Engineer: The target is a chemotaxis signal transduction protein from Haloarculaceae, possibly just one domain of it: MSLKASDSETQTADEDIQVLEFELDGQRYCVMIAAVMEIVDEEPLTKVPSSGRHVLGVMNLRDETTTIIDPTVVFGVDSTAGDRRIIIFDDDSDEQYGWLVDSVHRVSTFKRSDVEEQADAEAIRGLVNRDEDFLIWVDPSVINGESTTL

The starting design is a 94-residue minibinder: GLSLREIYEIFKDFVENKAEKMSIEEIADVLWFIRRELRKKNRKVLRAYKAAGNRLYLALEYGGLNMKELLEDPKFKELVKEVIEAFEKALAKQ

A model of the two together, with the target as the first chain:
Amino acid sequence: MSLKASDSETQTADEDIQVLEFELDGQRYCVMIAAVMEIVDEEPLTKVPSSGRHVLGVMNLRDETTTIIDPTVVFGVDSTAGDRRIIIFDDDSDEQYGWLVDSVHRVSTFKRSDVEEQADAEAIRGLVNRDEDFLIWVDPSVINGESTTL
Amino acid sequence: GLSLREIYEIFKDFVENKAEKMSIEEIADVLWFIRRELRKKNRKVLRAYKAAGNRLYLALEYGGLNMKELLEDPKFKELVKEVIEAFEKALAKQ
């Protein structure tokens, strides 16, 4: 038990949250860096018959089958041309998932107190207010966990 | 397969000696290998390892740091300490 964590309720509100920023349809999103294993270049995918609409296909990464998801389908936005990359996620299951995104930008940090919670979206942890814009903070496990049930 | 102690020695050698001399692709290969081995052996150690490994990769590729700078970063040092503690706790149970 950390003395910092147990000292004050404000310590939780002041927590530094580290994220990877990426873009879909001109809008900035982020996921916690702990969820990200690797970022790779887009490559041709093998389509999976009878997979969900959000599943683009599969690829082999380091001798493991990785399911590639189109998050624009999940979030109801459009994909735009760019320097597209695939974010490979790290979770506790034996299944591996990636997201094809319009671009990947940077690692950044924000305070939990800057987060406006979103009650209506299960996969969205909140909106992060910044001086120039905002980030949509996403929990990838919600999307990845339900995406291959066919 | 490798024993938990062998994986631990590989992790320490990688962080302390090898990563500095590797390309990002080689680093990813090693990180993936260790992750795979830990998934077979000990999921508690795996969880601590994921935090450190993911930070290492992203700091080098997207964070603007080199390995020497990362090794001096207080947050990364804390994550590595947590991995070492998780390994040692798991090994004490064997």

Analyst: Every structure and effect here comes from computation, and none is measured.

Engineer: If the binder has proline in place of Arg43 and arginine in place of Asn54, does binding stay the same?

Analyst: No, it is predicted to fall sharply, with no reliable pose. Both sit in binder helix 3. Arg43 forms a salt bridge with target Asp94, and Asn54 hydrogen-bonds to the backbone of target Ala34 and Val36. Proline may disturb the helix, and arginine may be too long for that snug site. The starting sequence remains the working design.

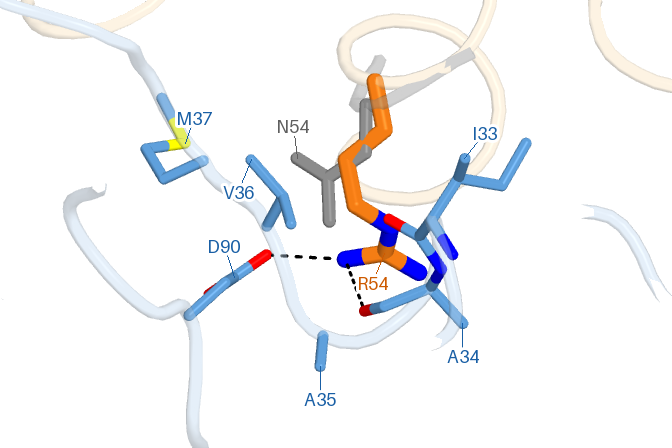
Arginine (orange) in place of Asn54 (gray), with target residues in blue, including Ala34, Val36 and Asp90. Throughout, dashed lines are the polar contacts of just the one model drawn; a bond that most other predictions lack is treated as absent in the text.

Engineer: Could tyrosine in place of Arg55, with lysine in place of Ala59, boost binding?

Analyst: Yes, the prediction improves, and this becomes the working design. In helix 3, Arg55 hydrogen-bonds to target Gln18 and rests against Ile33, while Ala59 has no steady contact. Now Tyr55 lies on Ile33, and Lys59 takes over the Gln18 bond and reaches target Val107. The pair plausibly covers this greasy patch better while keeping a polar partner for the glutamine.

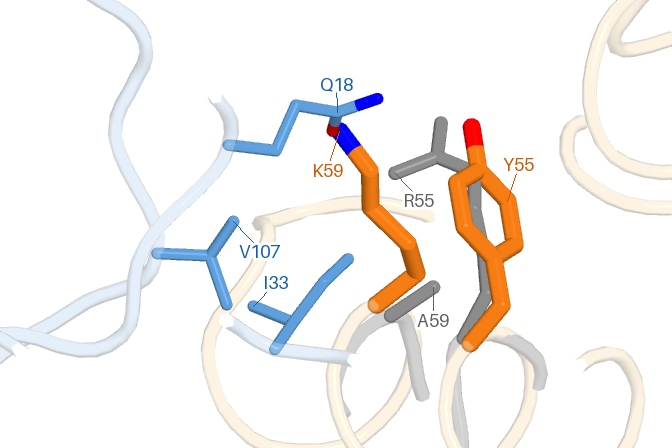
Tyrosine in place of Arg55 and lysine in place of Ala59, with target Gln18, Ile33 and Val107.

Engineer: Would glutamine in place of Asp29 and aspartate in place of Tyr57 tighten or loosen the grip?

Analyst: Loosen it greatly, by prediction, leaving no trustworthy pose, so both are dropped. Asp29, in binder helix 2, pairs with target Arg62. Tyr57, in helix 3, leans on target Glu38 and hydrogen-bonds to the Ile39 backbone. Glutamine gives up a charge pair, and aspartate would put a negative charge near Glu38. Either could be responsible.

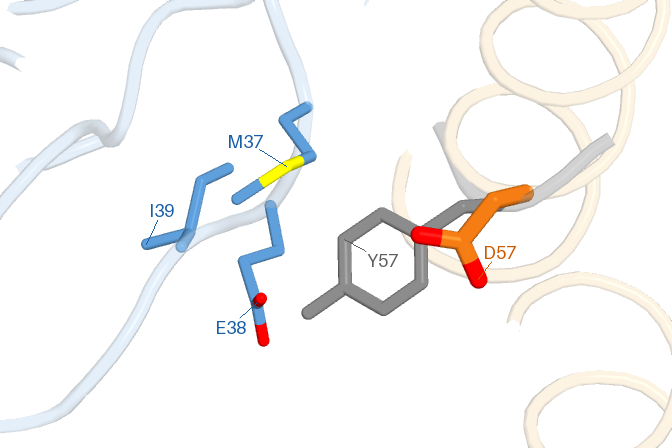
Aspartate in place of Tyr57, with target Met37, Glu38 and Ile39.

Engineer: Do tryptophan in place of Arg35, tyrosine in place of Lys50 and leucine in place of Asn54 bring a gain in affinity?

Analyst: No, predicted affinity drops steeply, and no convincing complex forms. In the working design, all three original residues converge on target Asp90: Arg35 from helix 2 and Lys50 from helix 3 through salt bridges, Asn54 through a hydrogen bond. The largely nonpolar replacements probably leave that acid poorly partnered. None is kept.

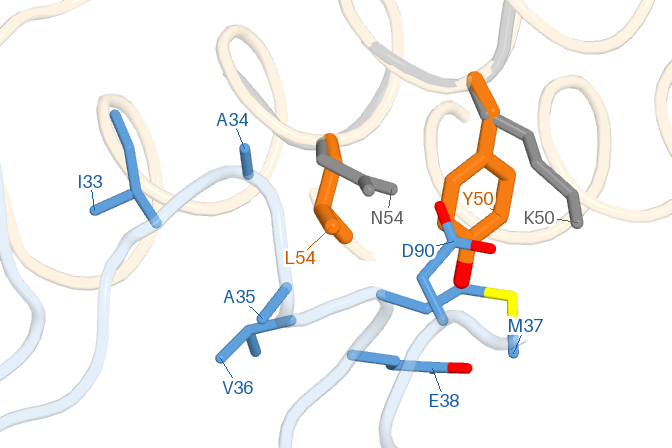
Leucine in place of Asn54 and tyrosine in place of Lys50, laid onto the earlier pose near target Val36, Met37 and Asp90.

Engineer: In what direction, if any, would isoleucine in place of Leu31 and glutamate in place of Lys44 move binding?

Analyst: Downward, in the model, so the working design stands. Neither position, in binder helices 2 and 3 respectively, touches the target steadily before or after, so contacts don't explain it. Isoleucine branches close to the backbone and might suit the helix less well.

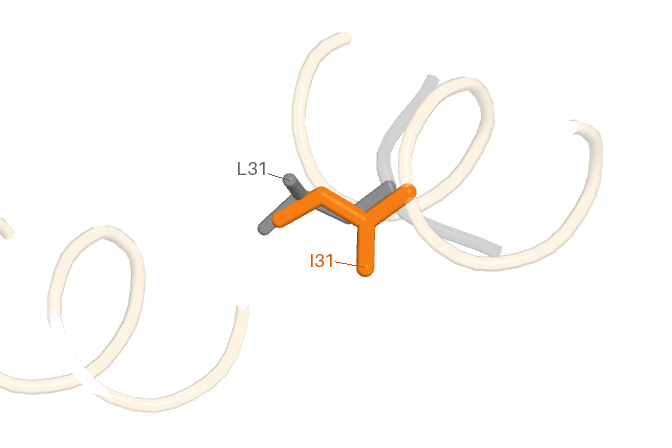
Isoleucine in place of Leu31, with no target residue close enough to draw.

Engineer: With glutamate in place of Arg36, methionine in place of Leu58 and glutamate in place of Lys59, is binding unchanged?

Analyst: No, it is expected to decrease, and the set is discarded. Arg36, in helix 2, forms a salt bridge with target Glu64, whereas glutamate puts like charges together. Met58, in helix 3, keeps leucine's contacts with target Leu20, Ile33 and Val36 and adds Ile39. Glu59 still bonds to target Gln18 but loses Val107. Repulsion is a plausible cause, though the step doesn't isolate it.

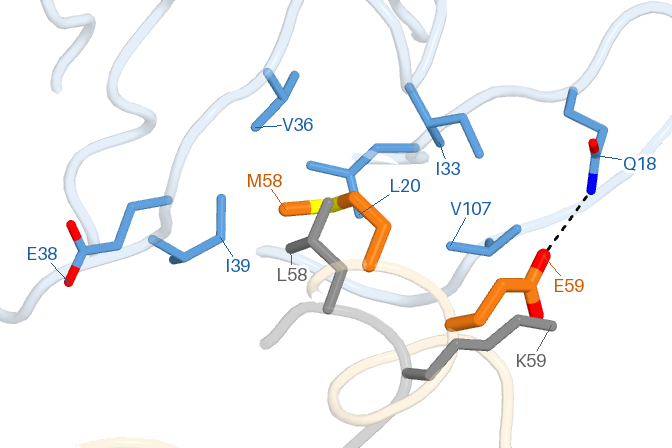
Methionine in place of Leu58 and glutamate in place of Lys59, with target Gln18, Leu20, Ile33, Val36, Ile39 and Val107.

Engineer: Could alanine in place of Arg35 and leucine in place of Lys50 strengthen binding?

Analyst: No, the computed result is far weaker, without a dependable pose, so neither stays. Both salt bridges to target Asp90 become impossible. Arg35 also lies against target Met37, and Lys50 hydrogen-bonds to the Asp91 backbone. Even with Asn54 left in place, this acidic loop appears to need positive partners.

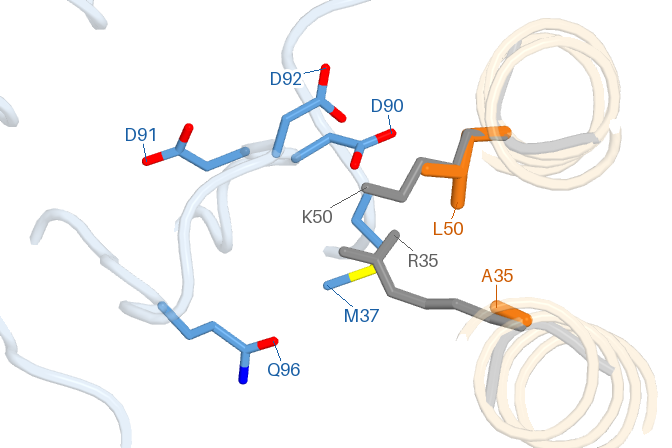
Leucine in place of Lys50 and alanine in place of Arg35, laid onto the earlier pose near target Met37, Asp90, Asp91 and Asp92.

Engineer: Would lysine in place of Arg35, serine in place of Leu58 and glutamate in place of Lys59 tighten or loosen the hold?

Analyst: The prediction says loosen, so the working design is unchanged. Lys35 still meets target Met37 but loses the Asp90 salt bridge, suggesting that charge alone cannot replace arginine's reach. Ser58 keeps only target Ile33 from leucine's hydrophobic patch. Glu59 loses the bond to target Gln18 and merely grazes its neighbours. Any of these may contribute.

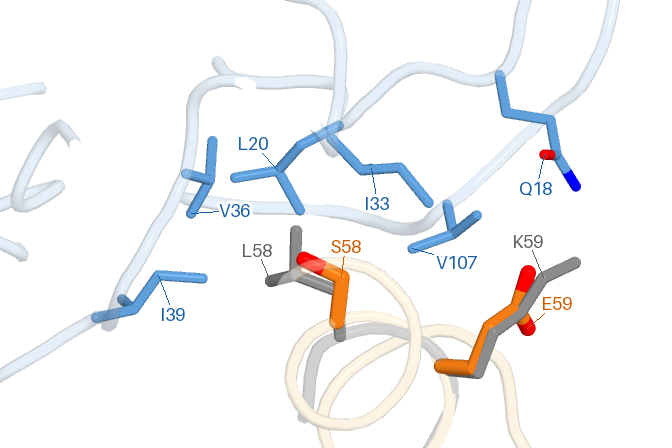
Serine in place of Leu58 and glutamate in place of Lys59, with target Gln18, Leu20, Ile33, Val36 and Val107.

Engineer: Are histidine in place of Leu58 and serine in place of Tyr62 affinity-raising mutations?

Analyst: No, modelled affinity falls a long way, no pose is credible, and both are set aside. Tyr62, in binder helix 3, nestles against target Leu20, Ile39, Val104 and Arg106, while its backbone hydrogen-bonds to that of Val107. Serine cannot fill that space, and histidine brings a polar ring to the adjoining hydrophobic surface. Together they probably undo the packing there.

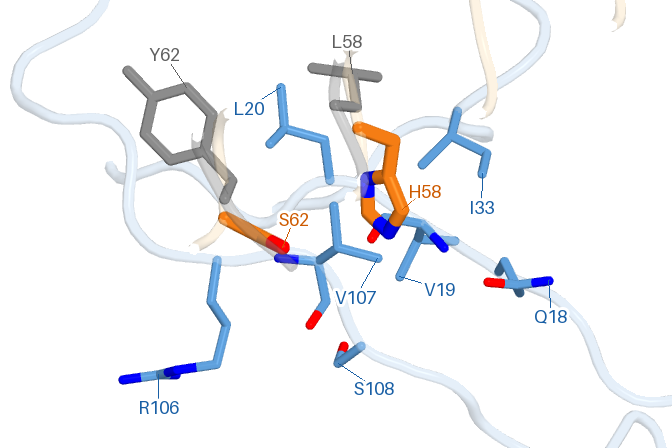
Serine in place of Tyr62 and histidine in place of Leu58, laid onto the earlier pose near target Leu20, Ile33, Arg106 and Val107.

Engineer: Which way, if any, do leucine in place of Lys50 and valine in place of Gly63 move binding?

Analyst: Far downward, as predicted, with no settled pose, so neither is carried forward. Leucine cannot make Lys50's bonds to target Asp90 and Asp91. Gly63, in a binder loop, only brushes target Val107, and valine might crowd it or strain the turn.

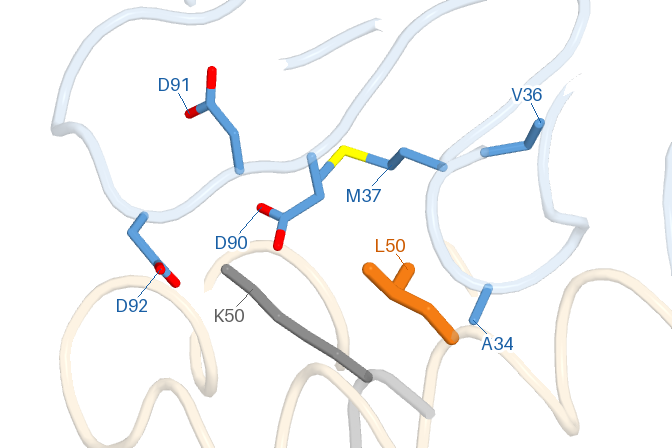
Leucine in place of Lys50, with target Met37, Asp90, Asp91 and Asp92.

Engineer: If the only differences are glutamate in place of Lys44, alanine in place of Leu58 and lysine in place of Glu88, does binding hold level?

Analyst: No, it is predicted to increase, and all three enter the working design. Binder positions 44 and 88, the latter in helix 5, make no steady target contact either way. Ala58 keeps target Ile33 but gives up Leu20 and Val36. Binder Tyr55 gains a hydrogen bond to target Gln18, and Asn54 settles against Ala34 while losing its Val36 backbone bond. A small, helix-friendly residue may let helix 3 seat differently, but the contacts don't clearly explain the gain, and no mutation earns the credit alone.

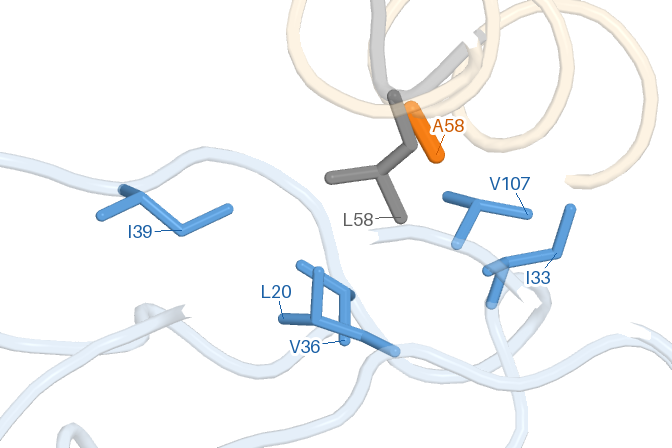
Alanine in place of Leu58, with target Leu20, Ile33, Val36, Ile39 and Val107.

Engineer: Could proline in place of Glu20 and glutamate in place of Leu79 improve binding?

Analyst: No, predicted binding stays about level, and the working design is retained. These positions, in binder helices 1 and 5, have no lasting contact with the target before or after, which may be why such drastic swaps are tolerated.

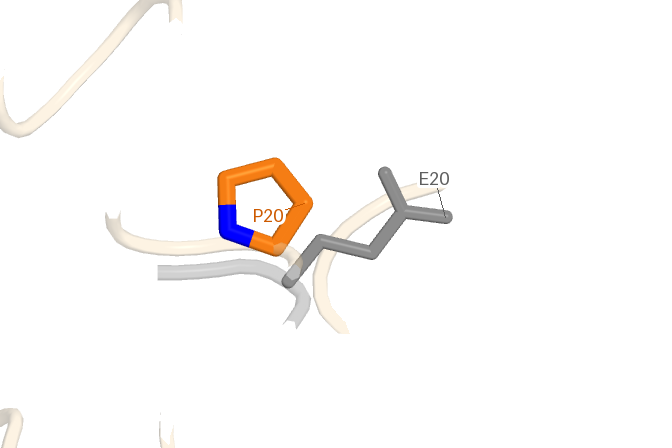
Proline in place of Glu20, with no target residue near enough to show.

Engineer: Would phenylalanine in place of Arg36 and glutamine in place of Asn54 firm up or relax the grip?

Analyst: Relax it severely, the model suggests, with no reliable placement, so both are rejected. Phenylalanine cannot form Arg36's salt bridge to target Glu64. Asn54 hydrogen-bonds to target Asp90 and the Ala34 backbone, and glutamine, though chemically similar, may overshoot them. Arginine, leucine and glutamine at 54 all accompany large losses, which hints at a tight geometric requirement.

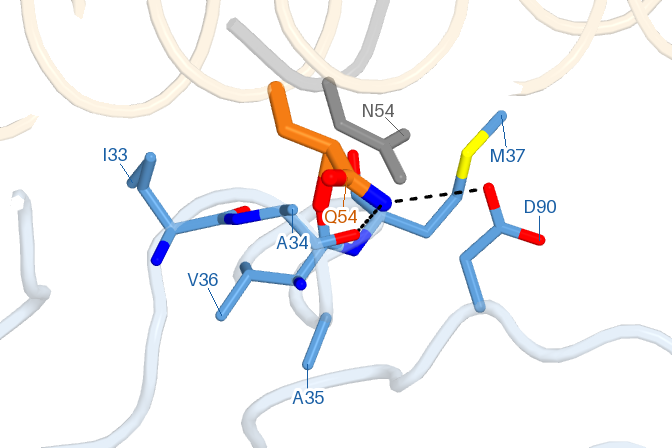
Glutamine in place of Asn54, with target Ala34, Val36 and Asp90.

Engineer: Do tryptophan in place of Arg39 and histidine in place of Tyr57 gain affinity?

Analyst: No, expected affinity is much lower and the pose is uncertain, so neither is adopted. Arg39, in helix 2, pairs with target Glu64 in the working design, which tryptophan cannot do. Histidine, like aspartate earlier, is shorter than tyrosine and may not reach the target's Ile39 backbone.

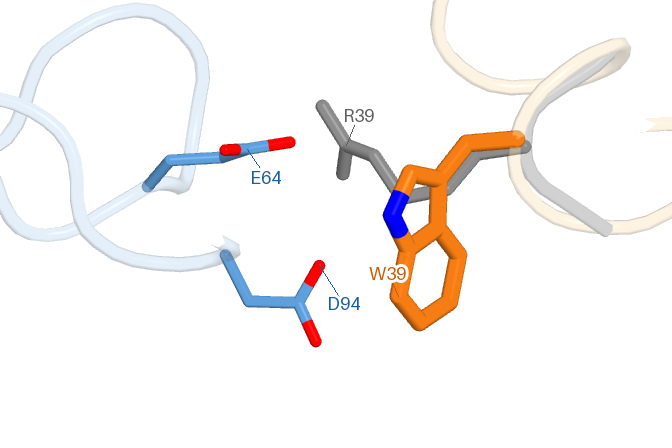
Tryptophan in place of Arg39, laid onto the earlier pose near target Glu64 and Asp94.

Engineer: Where do arginine in place of Lys18, isoleucine in place of Leu31 and glutamate in place of Leu79 send binding?

Analyst: Downward, by prediction, and the working design stays. None of these binder positions, including 18 in helix 1, holds a target contact, although Tyr55 loses its bond to target Gln18. Ile31 is a suspect, since it also appears in the earlier weakened pair, while Glu79 appears in a neutral step. Any effect is presumably indirect.

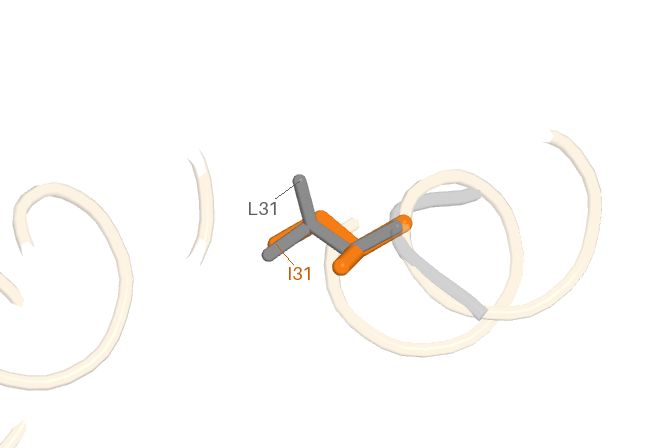
Isoleucine in place of Leu31, with no target residue within drawing range.

Engineer: With leucine in place of Lys50 and isoleucine in place of Lys59, would binding remain the same?

Analyst: No, it is computed to decrease greatly, and both are dropped. Leu50 still touches target Asp90 but loses the salt bridge and the Asp91 backbone bond. Binder Arg39 takes these over, abandoning target Glu64. Ile59 cannot hydrogen-bond to target Gln18, and binder Tyr55 lets go of it too. Weakening both polar anchors probably explains the loss.

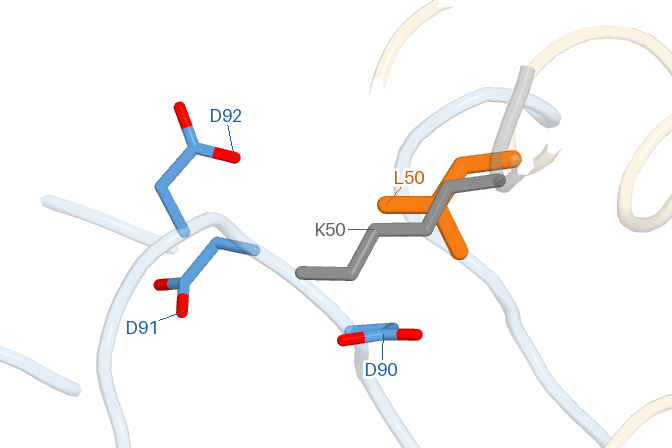
Leucine in place of Lys50, with target Asp90, Asp91 and Asp92.

Engineer: Which design comes out best overall?

Analyst: The working design, carrying Glu44, Tyr55, Ala58, Lys59 and Lys88. It is predicted to bind far better than the start, with a confidently modelled interface: GLSLREIYEIFKDFVENKAEKMSIEEIADVLWFIRRELRKKNREVLRAYKAAGNYLYAKLEYGGLNMKELLEDPKFKELVKEVIEAFKKALAKQ

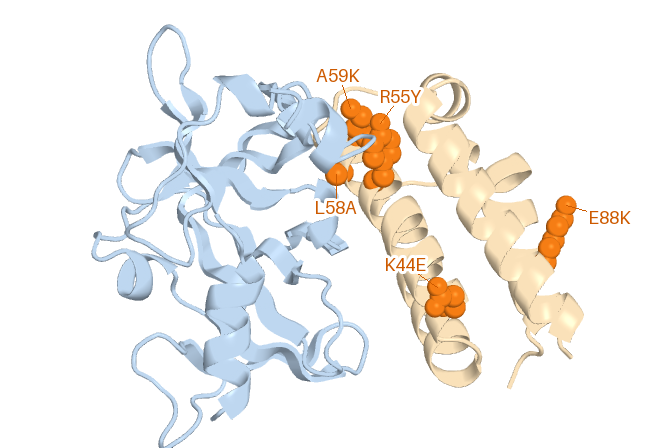
The final complex, target pale blue and binder pale orange, with side chains that differ from the start as orange spheres.

Engineer: What does this target want from a binder?

Analyst: The predictions favor positive side chains facing its acids: binder Arg35 and Lys50 at Asp90, Arg36 and Arg39 at Glu64, and Arg43 at Asp94. Binder Asp29 complements target Arg62. Short, polar Asn54 suits the space between target Ala34 and Asp90, and Tyr55 and Lys59 both bond to target Gln18 while covering Ile33.

Aromatics supply the packing: binder Trp32, never varied, against target Met37, Leu61 and Ile88, Tyr57 along Glu38 and Ile39, and Tyr62 against Leu20, Ile39 and Val104. Position 58 can be as small as alanine.

The predictions disfavor removing those positive charges, placing acids beside target acids, replacing Asn54, shrinking Tyr57 or Tyr62, and putting isoleucine at binder position 31. Since every step combines mutations, each single-position preference remains an inference.